Side-chain substitutions in a minibinder against a Nitrosomonas PEGA domain-containing protein

The surface covered by the binder was a patch of strands and adjoining loops on a PEGA domain-containing protein from Nitrosomonas. It offered hydrophobic side chains, several polar ones and exposed backbone groups. The binder was a helical miniprotein of 86 residues. All structures and effects on binding were computed, not measured.

Target sequence: MALEFIVVQYPEKREVFIDGQLCGLTDATLYIQTGTHRFHLGEPKNYHPSEIVQTIWNTNPLEPAVIVFEKEVST

Starting binder: SFDEILEEFKEYIDNMSKEEKETMLAALESTYNWLKENIDDSIPASAHFNAMFPELKEAVEGIKTYEDALKILEELIEYIKEKLAQ

In silico complex, binder last:
Amino acid sequence: MALEFIVVQYPEKREVFIDGQLCGLTDATLYIQTGTHRFHLGEPKNYHPSEIVQTIWNTNPLEPAVIVFEKEVST
Amino acid sequence: SFDEILEEFKEYIDNMSKEEKETMLAALESTYNWLKENIDDSIPASAHFNAMFPELKEAVEGIKTYEDALKILEELIEYIKEKLAQ
């Protein structure tokens, strides 16, 4: 079992959900297990993509994996 | 209880390799320092443990206050340092 380092980027402070659990906030370093994880920012779904599934491995504190969400422009 | 929660975390850490313990120590220290600066966070204190300890969901949910969260982090940091020094 190994921990990986991630940062979830978003233009403002917001809750970060990983595998359906609230795990932290955007723009802070978070720590998760190595493997494939599902990321989203919860409700309201005013951001895109609505979720990201990504395999996280081989990270370190200086070079975390970066997961990027953007504000959705109303269509 | 706090003591039961702490023992579950320690047991989890005991099963880690040296390298895993070193990584966990770094994660715990970073989390502790961040929380000290962000004590009035808008999310539950337990949320900060969910990703690090996915197999300890019941213990994590038992962490109800930021005071308890900070104490657990302090105890685990010290515990890991002792184990690595052996």
């Amino acid at each position: 079992m190994a921990l990986e380092f991630i940062v979830v980027q978003y233009p403002e402070k917001r809750e970060v959900f990983i595998d359906g659990q609230l795990c932290g906030l955007t723009d802070a370093t978070l720590y998760i297990q190595t493997g494939t994880h599902r990321f989203h920012l919860g409700e309201p779904k005013n951001y895109h993509p609505s979720e990201i599934v990504q395999t996280i491995w081989n990270t370190n504190p200086l070079e975390p994996a970066v997961i990027v969400f953007e504000k959705e422009v109303s269509t | 209880s706090f003591d039961e929660i702490l023992e579950e975390f320690k047991e989890y850490i005991d099963n880690m390799s040296k390298e895993e313990k070193e990584t966990m120590l770094a994660a715990l220290e970073s989390t502790y320092n961040w929380l000290k600066e962000n004590i009035d966070d808008s999310i539950p204190a337990s949320a900060h443990f969910n990703a690090m300890f996915p197999e300890l969901k019941e213990a994590v949910e038992g962490i109800k206050t930021y005071e308890d969260a900070l104490k657990i982090l302090e105890e685990l940091i010290e515990y890991i340092k002792e184990k690595l020094a052996q």

At the outset, the binder's second helix lay against target M1, L3, F5 and Y31, and its third helix met target Q21, L22, C23 and I32. Each step altered the best design so far, called the current lead, and was judged against it.

Step 1 tested N50Y in the third helix. With this substitution, predicted binding weakened sharply. Binder N50 had rested against target Q21 and hydrogen-bonded to the backbone of target L22, whereas the variant could not be placed reliably. The aromatic ring was probably unable to reproduce the short amide's bond.

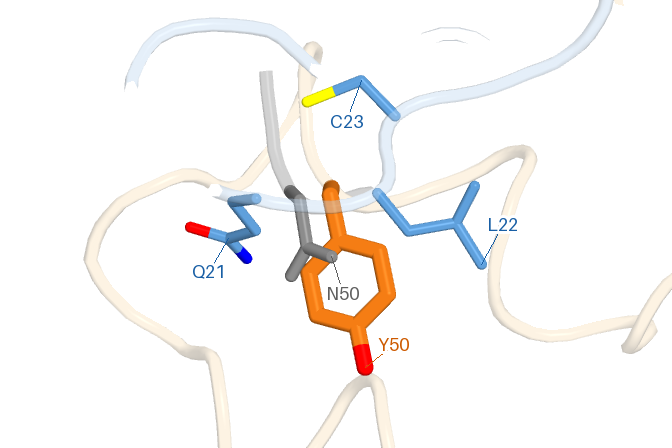
Binder N50Y beside target Q21, L22 and C23, with the old side chain gray, the new one orange and target residues blue. These views use one predicted model apiece and draw its polar contacts as dashes; the discussion ignores those that don't recur across predictions.

Step 2 combined M16Q, E20D and A51G, which the model suggested would enhance recognition of the target. Binder Q16 gained a hydrogen bond to the backbone of target M1, and D20 kept the one E20 had made there. Binder G51 gave up alanine's packing against target C23 and I32, while binder M52 replaced M24 against target L3. No single substitution could be credited, and all three entered the current lead.

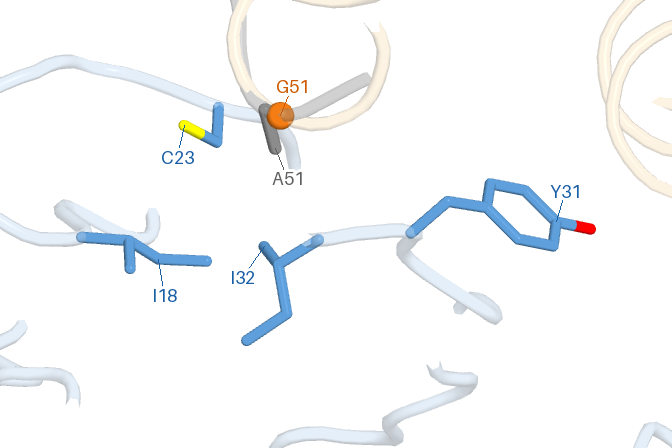
Binder A51G with target I18, C23, Y31 and I32.

In step 3, the interaction made by the D20E variant was predicted to keep the strength of the current lead. The longer glutamate retained the backbone bond to target M1 and added packing there, and binder M24 again met target L3. Either acid appeared adequate, and D20 stayed.

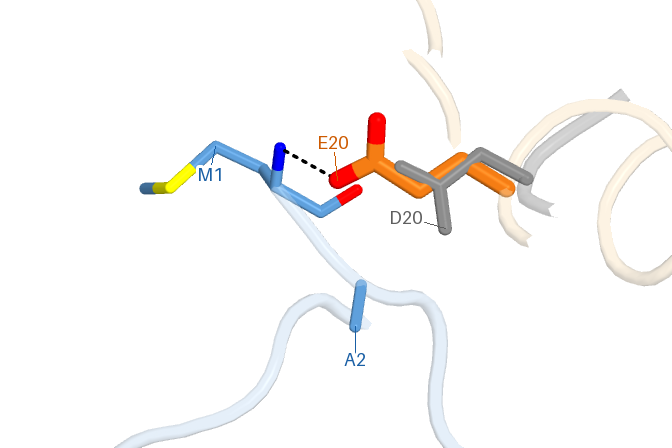
Binder D20E beside target M1 and A2.

For K57D in step 4, the model returned greatly impaired binding. Binder K57, in the fourth helix, had no persistent target contact, yet the variant lacked a dependable binding mode. The contacts did not explain this, although reversing the charge may have disturbed the binder itself.

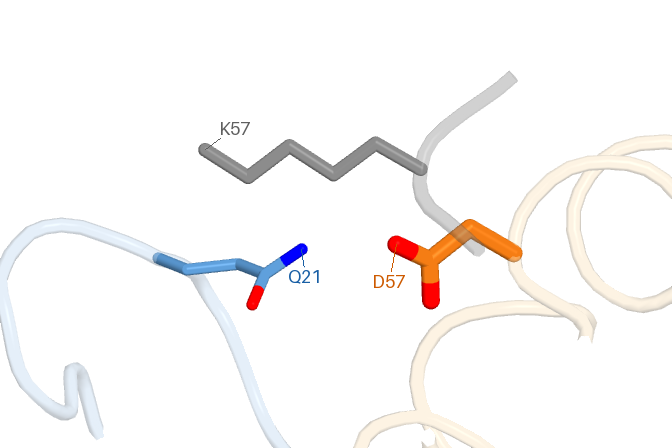
Binder K57D shown with target Q21.

Step 5 introduced D20I, M24I and S42T. A binder acquiring these was expected to form a less stable complex. Binder I20 only brushed target M1, I24 lost methionine's light contacts, and T42 remained as marginal to target E15 as serine had been. Loss of the hydrogen bond from position 20 was a plausible cause, but was not tested alone.

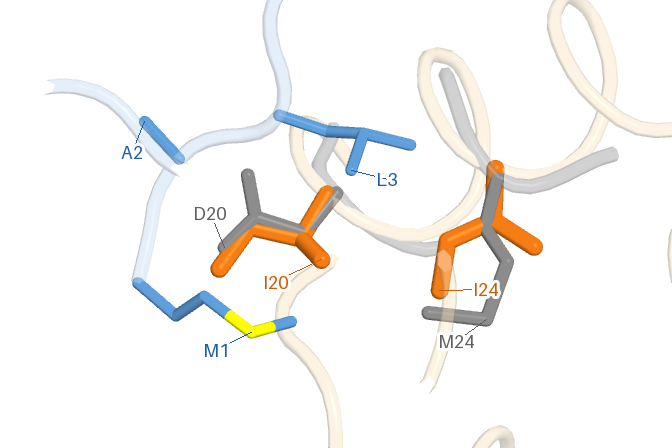
Binder D20I and M24I with target M1, A2 and L3.

With I43F in step 6, predicted binding held steady. Phenylalanine in this binder loop covered the same target residues as isoleucine, namely E15, L22, G24 and L25, and binder P44 gained contact with target L22. The patch seemed to accept either hydrophobic shape, and I43 was kept.

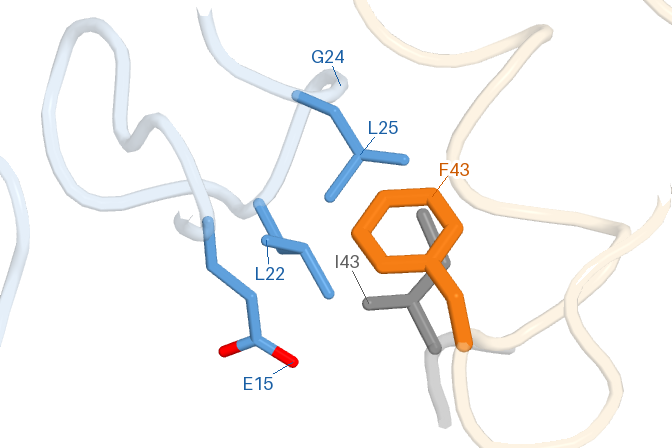
Binder I43F against target E15, L22, G24 and L25.

In step 7, the model suggested that G51F severely hindered recognition. Binder G51, in the third helix, had lain just within reach of target L3, C23, Y31, I32 and Q33. With phenylalanine, no convincing complex emerged, probably because the helix approached too closely to leave room for a ring.

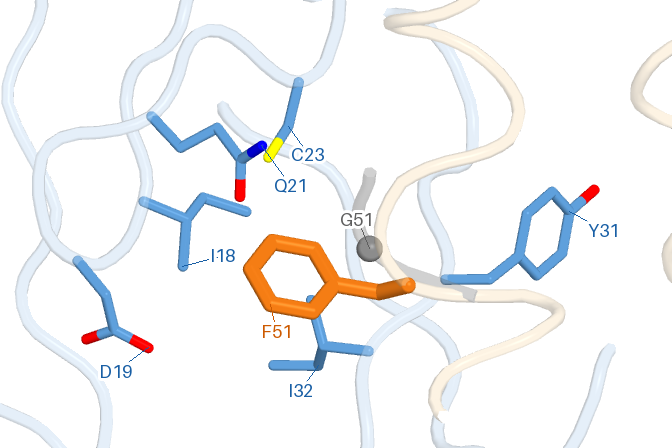
Binder G51F among target I18, D19, Q21, C23, Y31 and I32.

The variant in step 8 carried D20E, K21L and T65S, and its computed interaction was about as strong as the current lead's. Binder position 20 still bonded to the backbone of target M1, while positions 21 and 65 had no lasting target contact before or after. None of the three was retained.

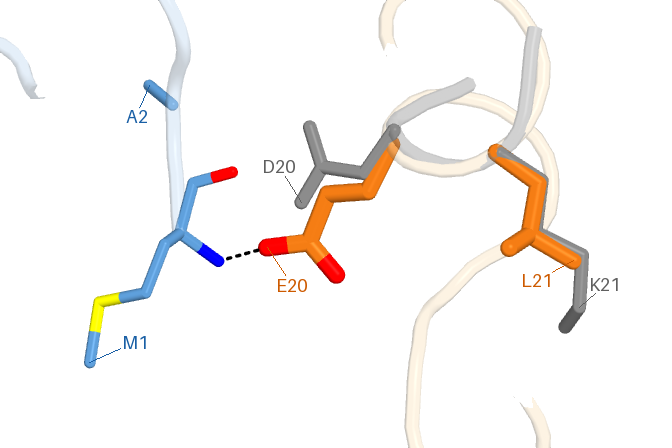
Binder D20E and K21L with target M1 and A2.

For W34V in step 9, the model returned improved binding. Binder W34, in the second helix, had leaned on target A28. Valine made no regular target contact, but binder M24 regained its packing against target L3. Removing the bulky indole may have let the helix settle better, and V34 joined the current lead.

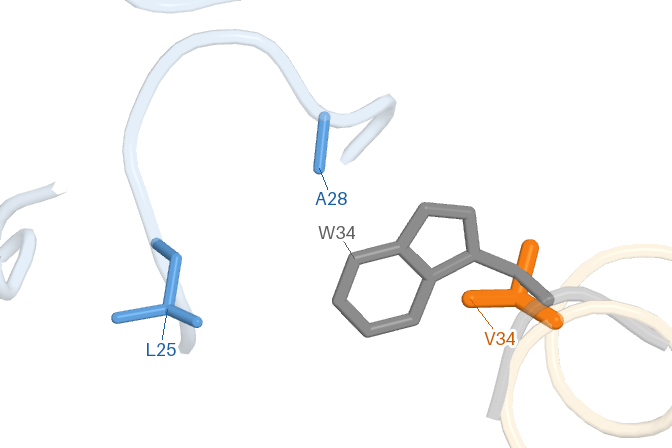
Binder W34V with target L25 and A28.

Step 10 gave the binder V34E, and the complex was expected to be as stable as before. Glutamate grazed target A28 and T29, where valine had made no steady contact, and binder N50 regained packing against target Q21. Position 34 seemed tolerant of different chemistries once tryptophan was gone. Valine stayed.

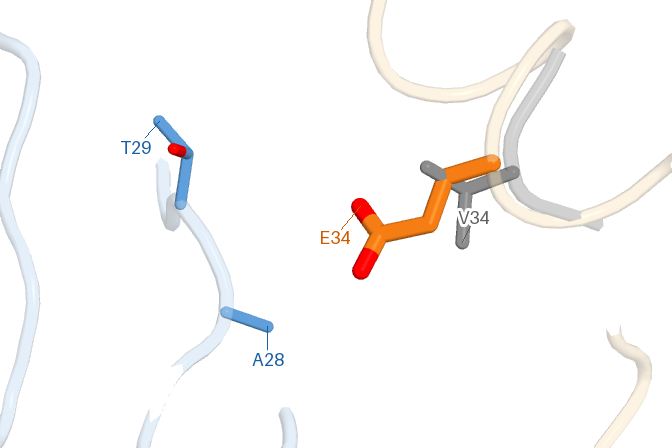
Binder V34E near target A28 and T29.

With N50Q in step 11, predicted binding fell steeply. Asparagine had bonded to the backbone of target L22, but the glutamine variant had no trustworthy placement. Glutamine carries the same amide one methylene farther out, so the site apparently depended on reach as well as chemistry.

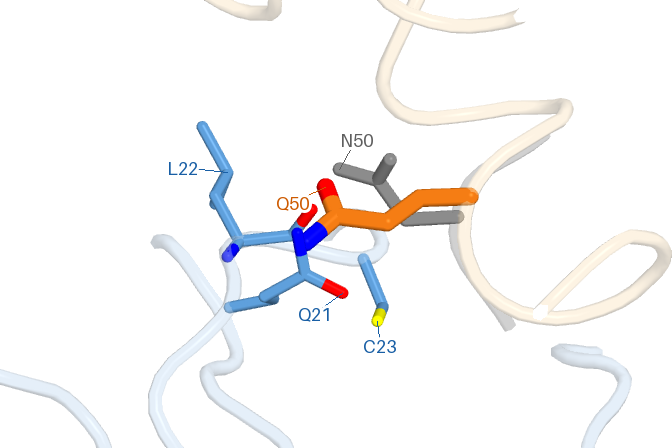
Binder N50Q laid onto the earlier design's pose, with target Q21, L22 and C23.

Step 12 combined Q16M, E55D and V60P, which the model suggested would greatly hinder recognition. Binder Q16 had bonded to the backbone of target M1, while E55 and V60 had no consistent target contacts. The variant's position on the target was uncertain. Methionine could not replace the amide's bond and proline may have disrupted the fourth helix, but the effects could not be separated.

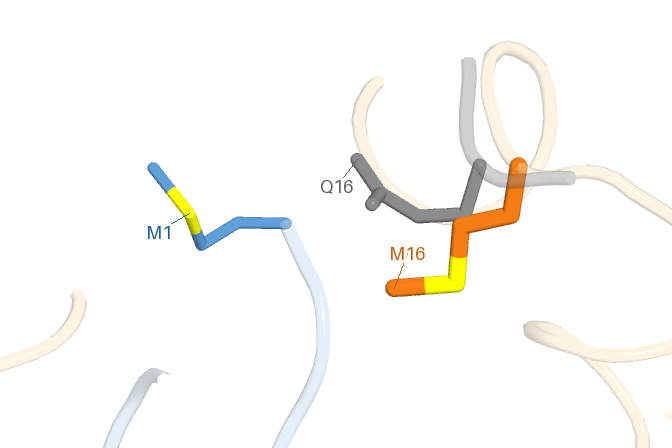
Binder Q16M laid onto the earlier design's pose, with target M1.

In step 13, the modelled interaction of the A26I variant gained strength over the current lead. Alanine in the second helix had made no steady contact, whereas isoleucine packed against target F5 and P61. Binder N50 also picked up contact with target Q21. The larger side chain probably buried unused hydrophobic surface, and I26 was carried forward.

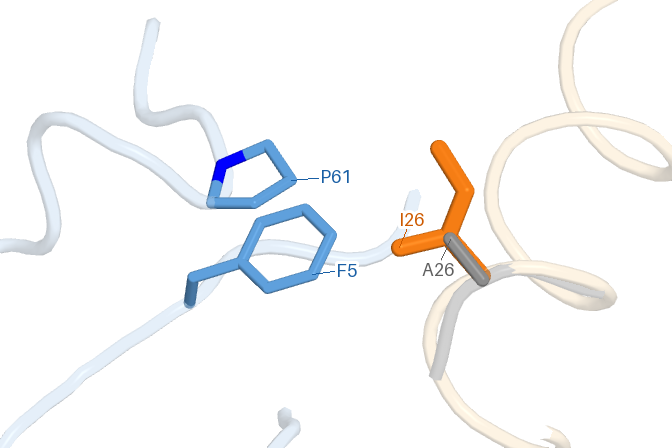
Binder A26I beside target F5 and P61.

For N50L in step 14, the model returned impaired binding. Leucine only skimmed target Q21, L22 and C23, losing asparagine's packing and its backbone bond. Because leucine is similar in size but nonpolar, the result suggested that the amide itself mattered.

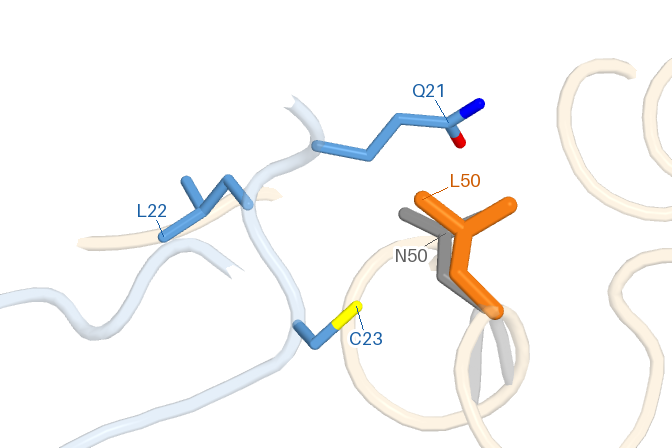
Binder N50L with target Q21, L22 and C23.

Step 15 introduced H48P, and a binder acquiring it was expected to form a far less stable complex. Both residues made only glancing contact with target C23. Binder P44, A47 and M52 actually gained interactions with target L22, C23 and Y31, respectively, so the contacts did not explain the loss. Proline, which lacks a backbone amide hydrogen, may have destabilized the third helix.

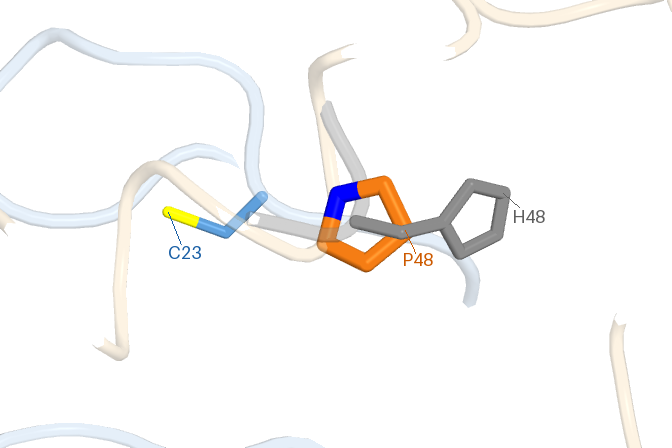
Binder H48P near target C23.

With M24L, A27I and P54D in step 16, predicted binding weakened greatly. The original binder residues had rested against target L3, Y31 and Q33, respectively, and the variant found no reliable arrangement. Crowding at position 27 or the new charge at 54 might have contributed, but no substitution was isolated.

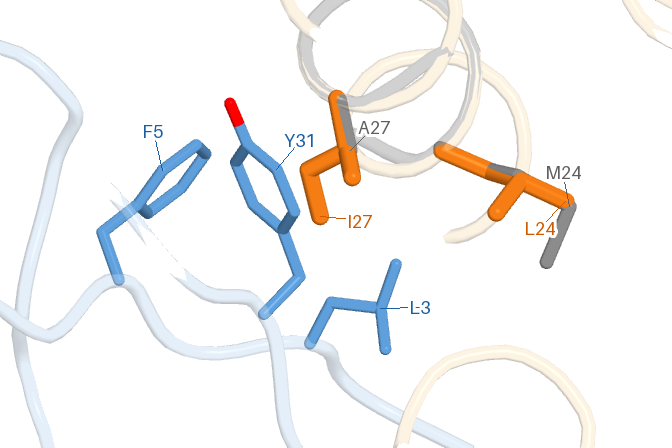
Binder A27I and M24L laid onto the earlier design's pose, with target L3, F5 and Y31.

In step 17, the model suggested that S30G enhanced recognition. Binder S30 had hydrogen-bonded to target Y31, which glycine scarcely touched, but binder E55 gained a hydrogen bond to target Q33. Removing the side chain may have allowed a small, favorable shift of the binder. G30 entered the current lead.

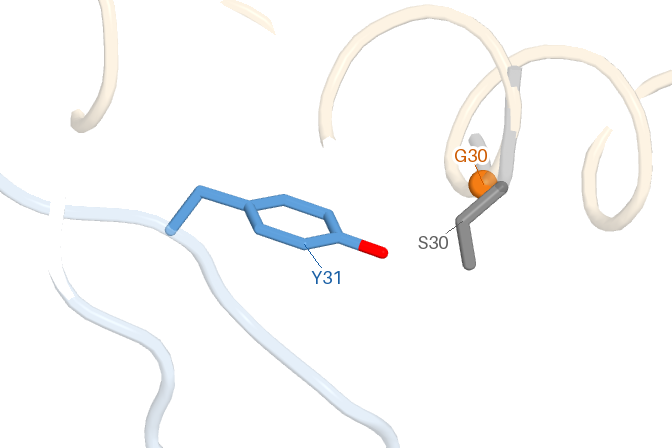
Binder S30G beside target Y31.

In step 18, the computed interaction of the V60R variant lost much strength against the current lead. Unlike valine, arginine reached from the fourth helix to hydrogen-bond with target Q21, but a salt bridge between binder D40 and target K13 disappeared. The long, charged side chain may also have upset the binder's own packing, and V60 was kept.

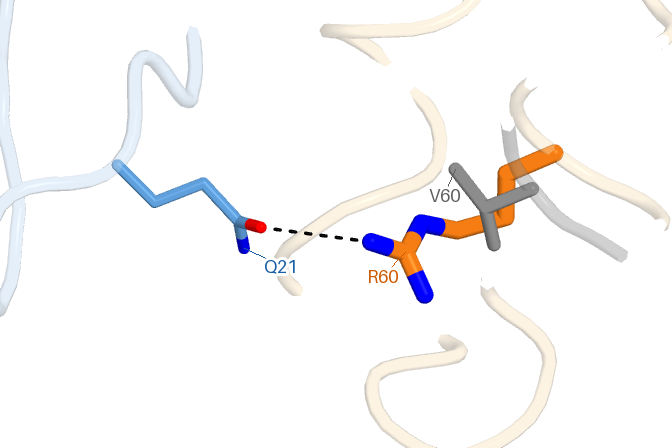
Binder V60R with target Q21.

The best design overall was therefore the one from step 17. It carried M16Q, E20D, A26I, S30G, W34V and A51G, had a confidently modelled interface, and was predicted to bind far better than the starting design.

Final binder: SFDEILEEFKEYIDNQSKEDKETMLIALEGTYNVLKENIDDSIPASAHFNGMFPELKEAVEGIKTYEDALKILEELIEYIKEKLAQ

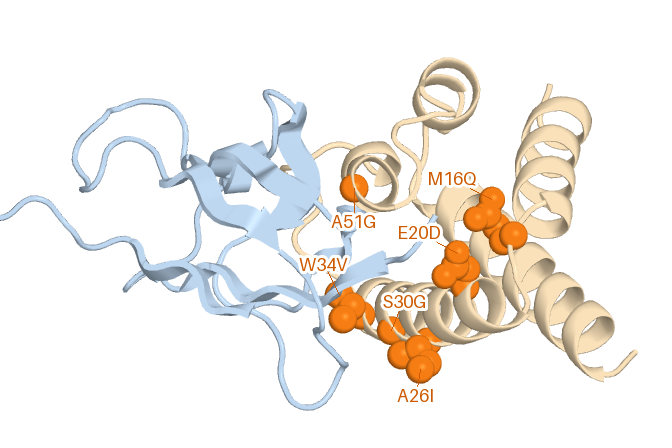
The whole final complex, with the target pale blue, the binder pale orange and side chains that differ from the start as orange spheres.

Taken together, the predictions favored a binder that covered this target's hydrophobic patches with well-fitted side chains. Binder T23, M24, I26 and M52 shared the patch around target L3, F5 and P61, and binder A27 and M52 met target Y31. Binder A47 and a large hydrophobic residue at 43, either isoleucine or phenylalanine, covered the region around target L22.

The favored polar contacts included several to the target's backbone: asparagine at binder position 50 to L22, glutamine at 16 and either acid at 20 to M1, and the main chain of binder M52 to Y31. Binder Y12, P54 and E55 engaged target Q33, and binder D40 paired with target K13. The predictions also favored glycine at binder position 30, a small residue at 51, and valine or glutamate over tryptophan at 34. They argued against replacing binder N50, placing a ring at 51, putting proline within a helix, or introducing aspartate at 57 or arginine at 60, even though the original residues at those last two positions made no steady contact with the target.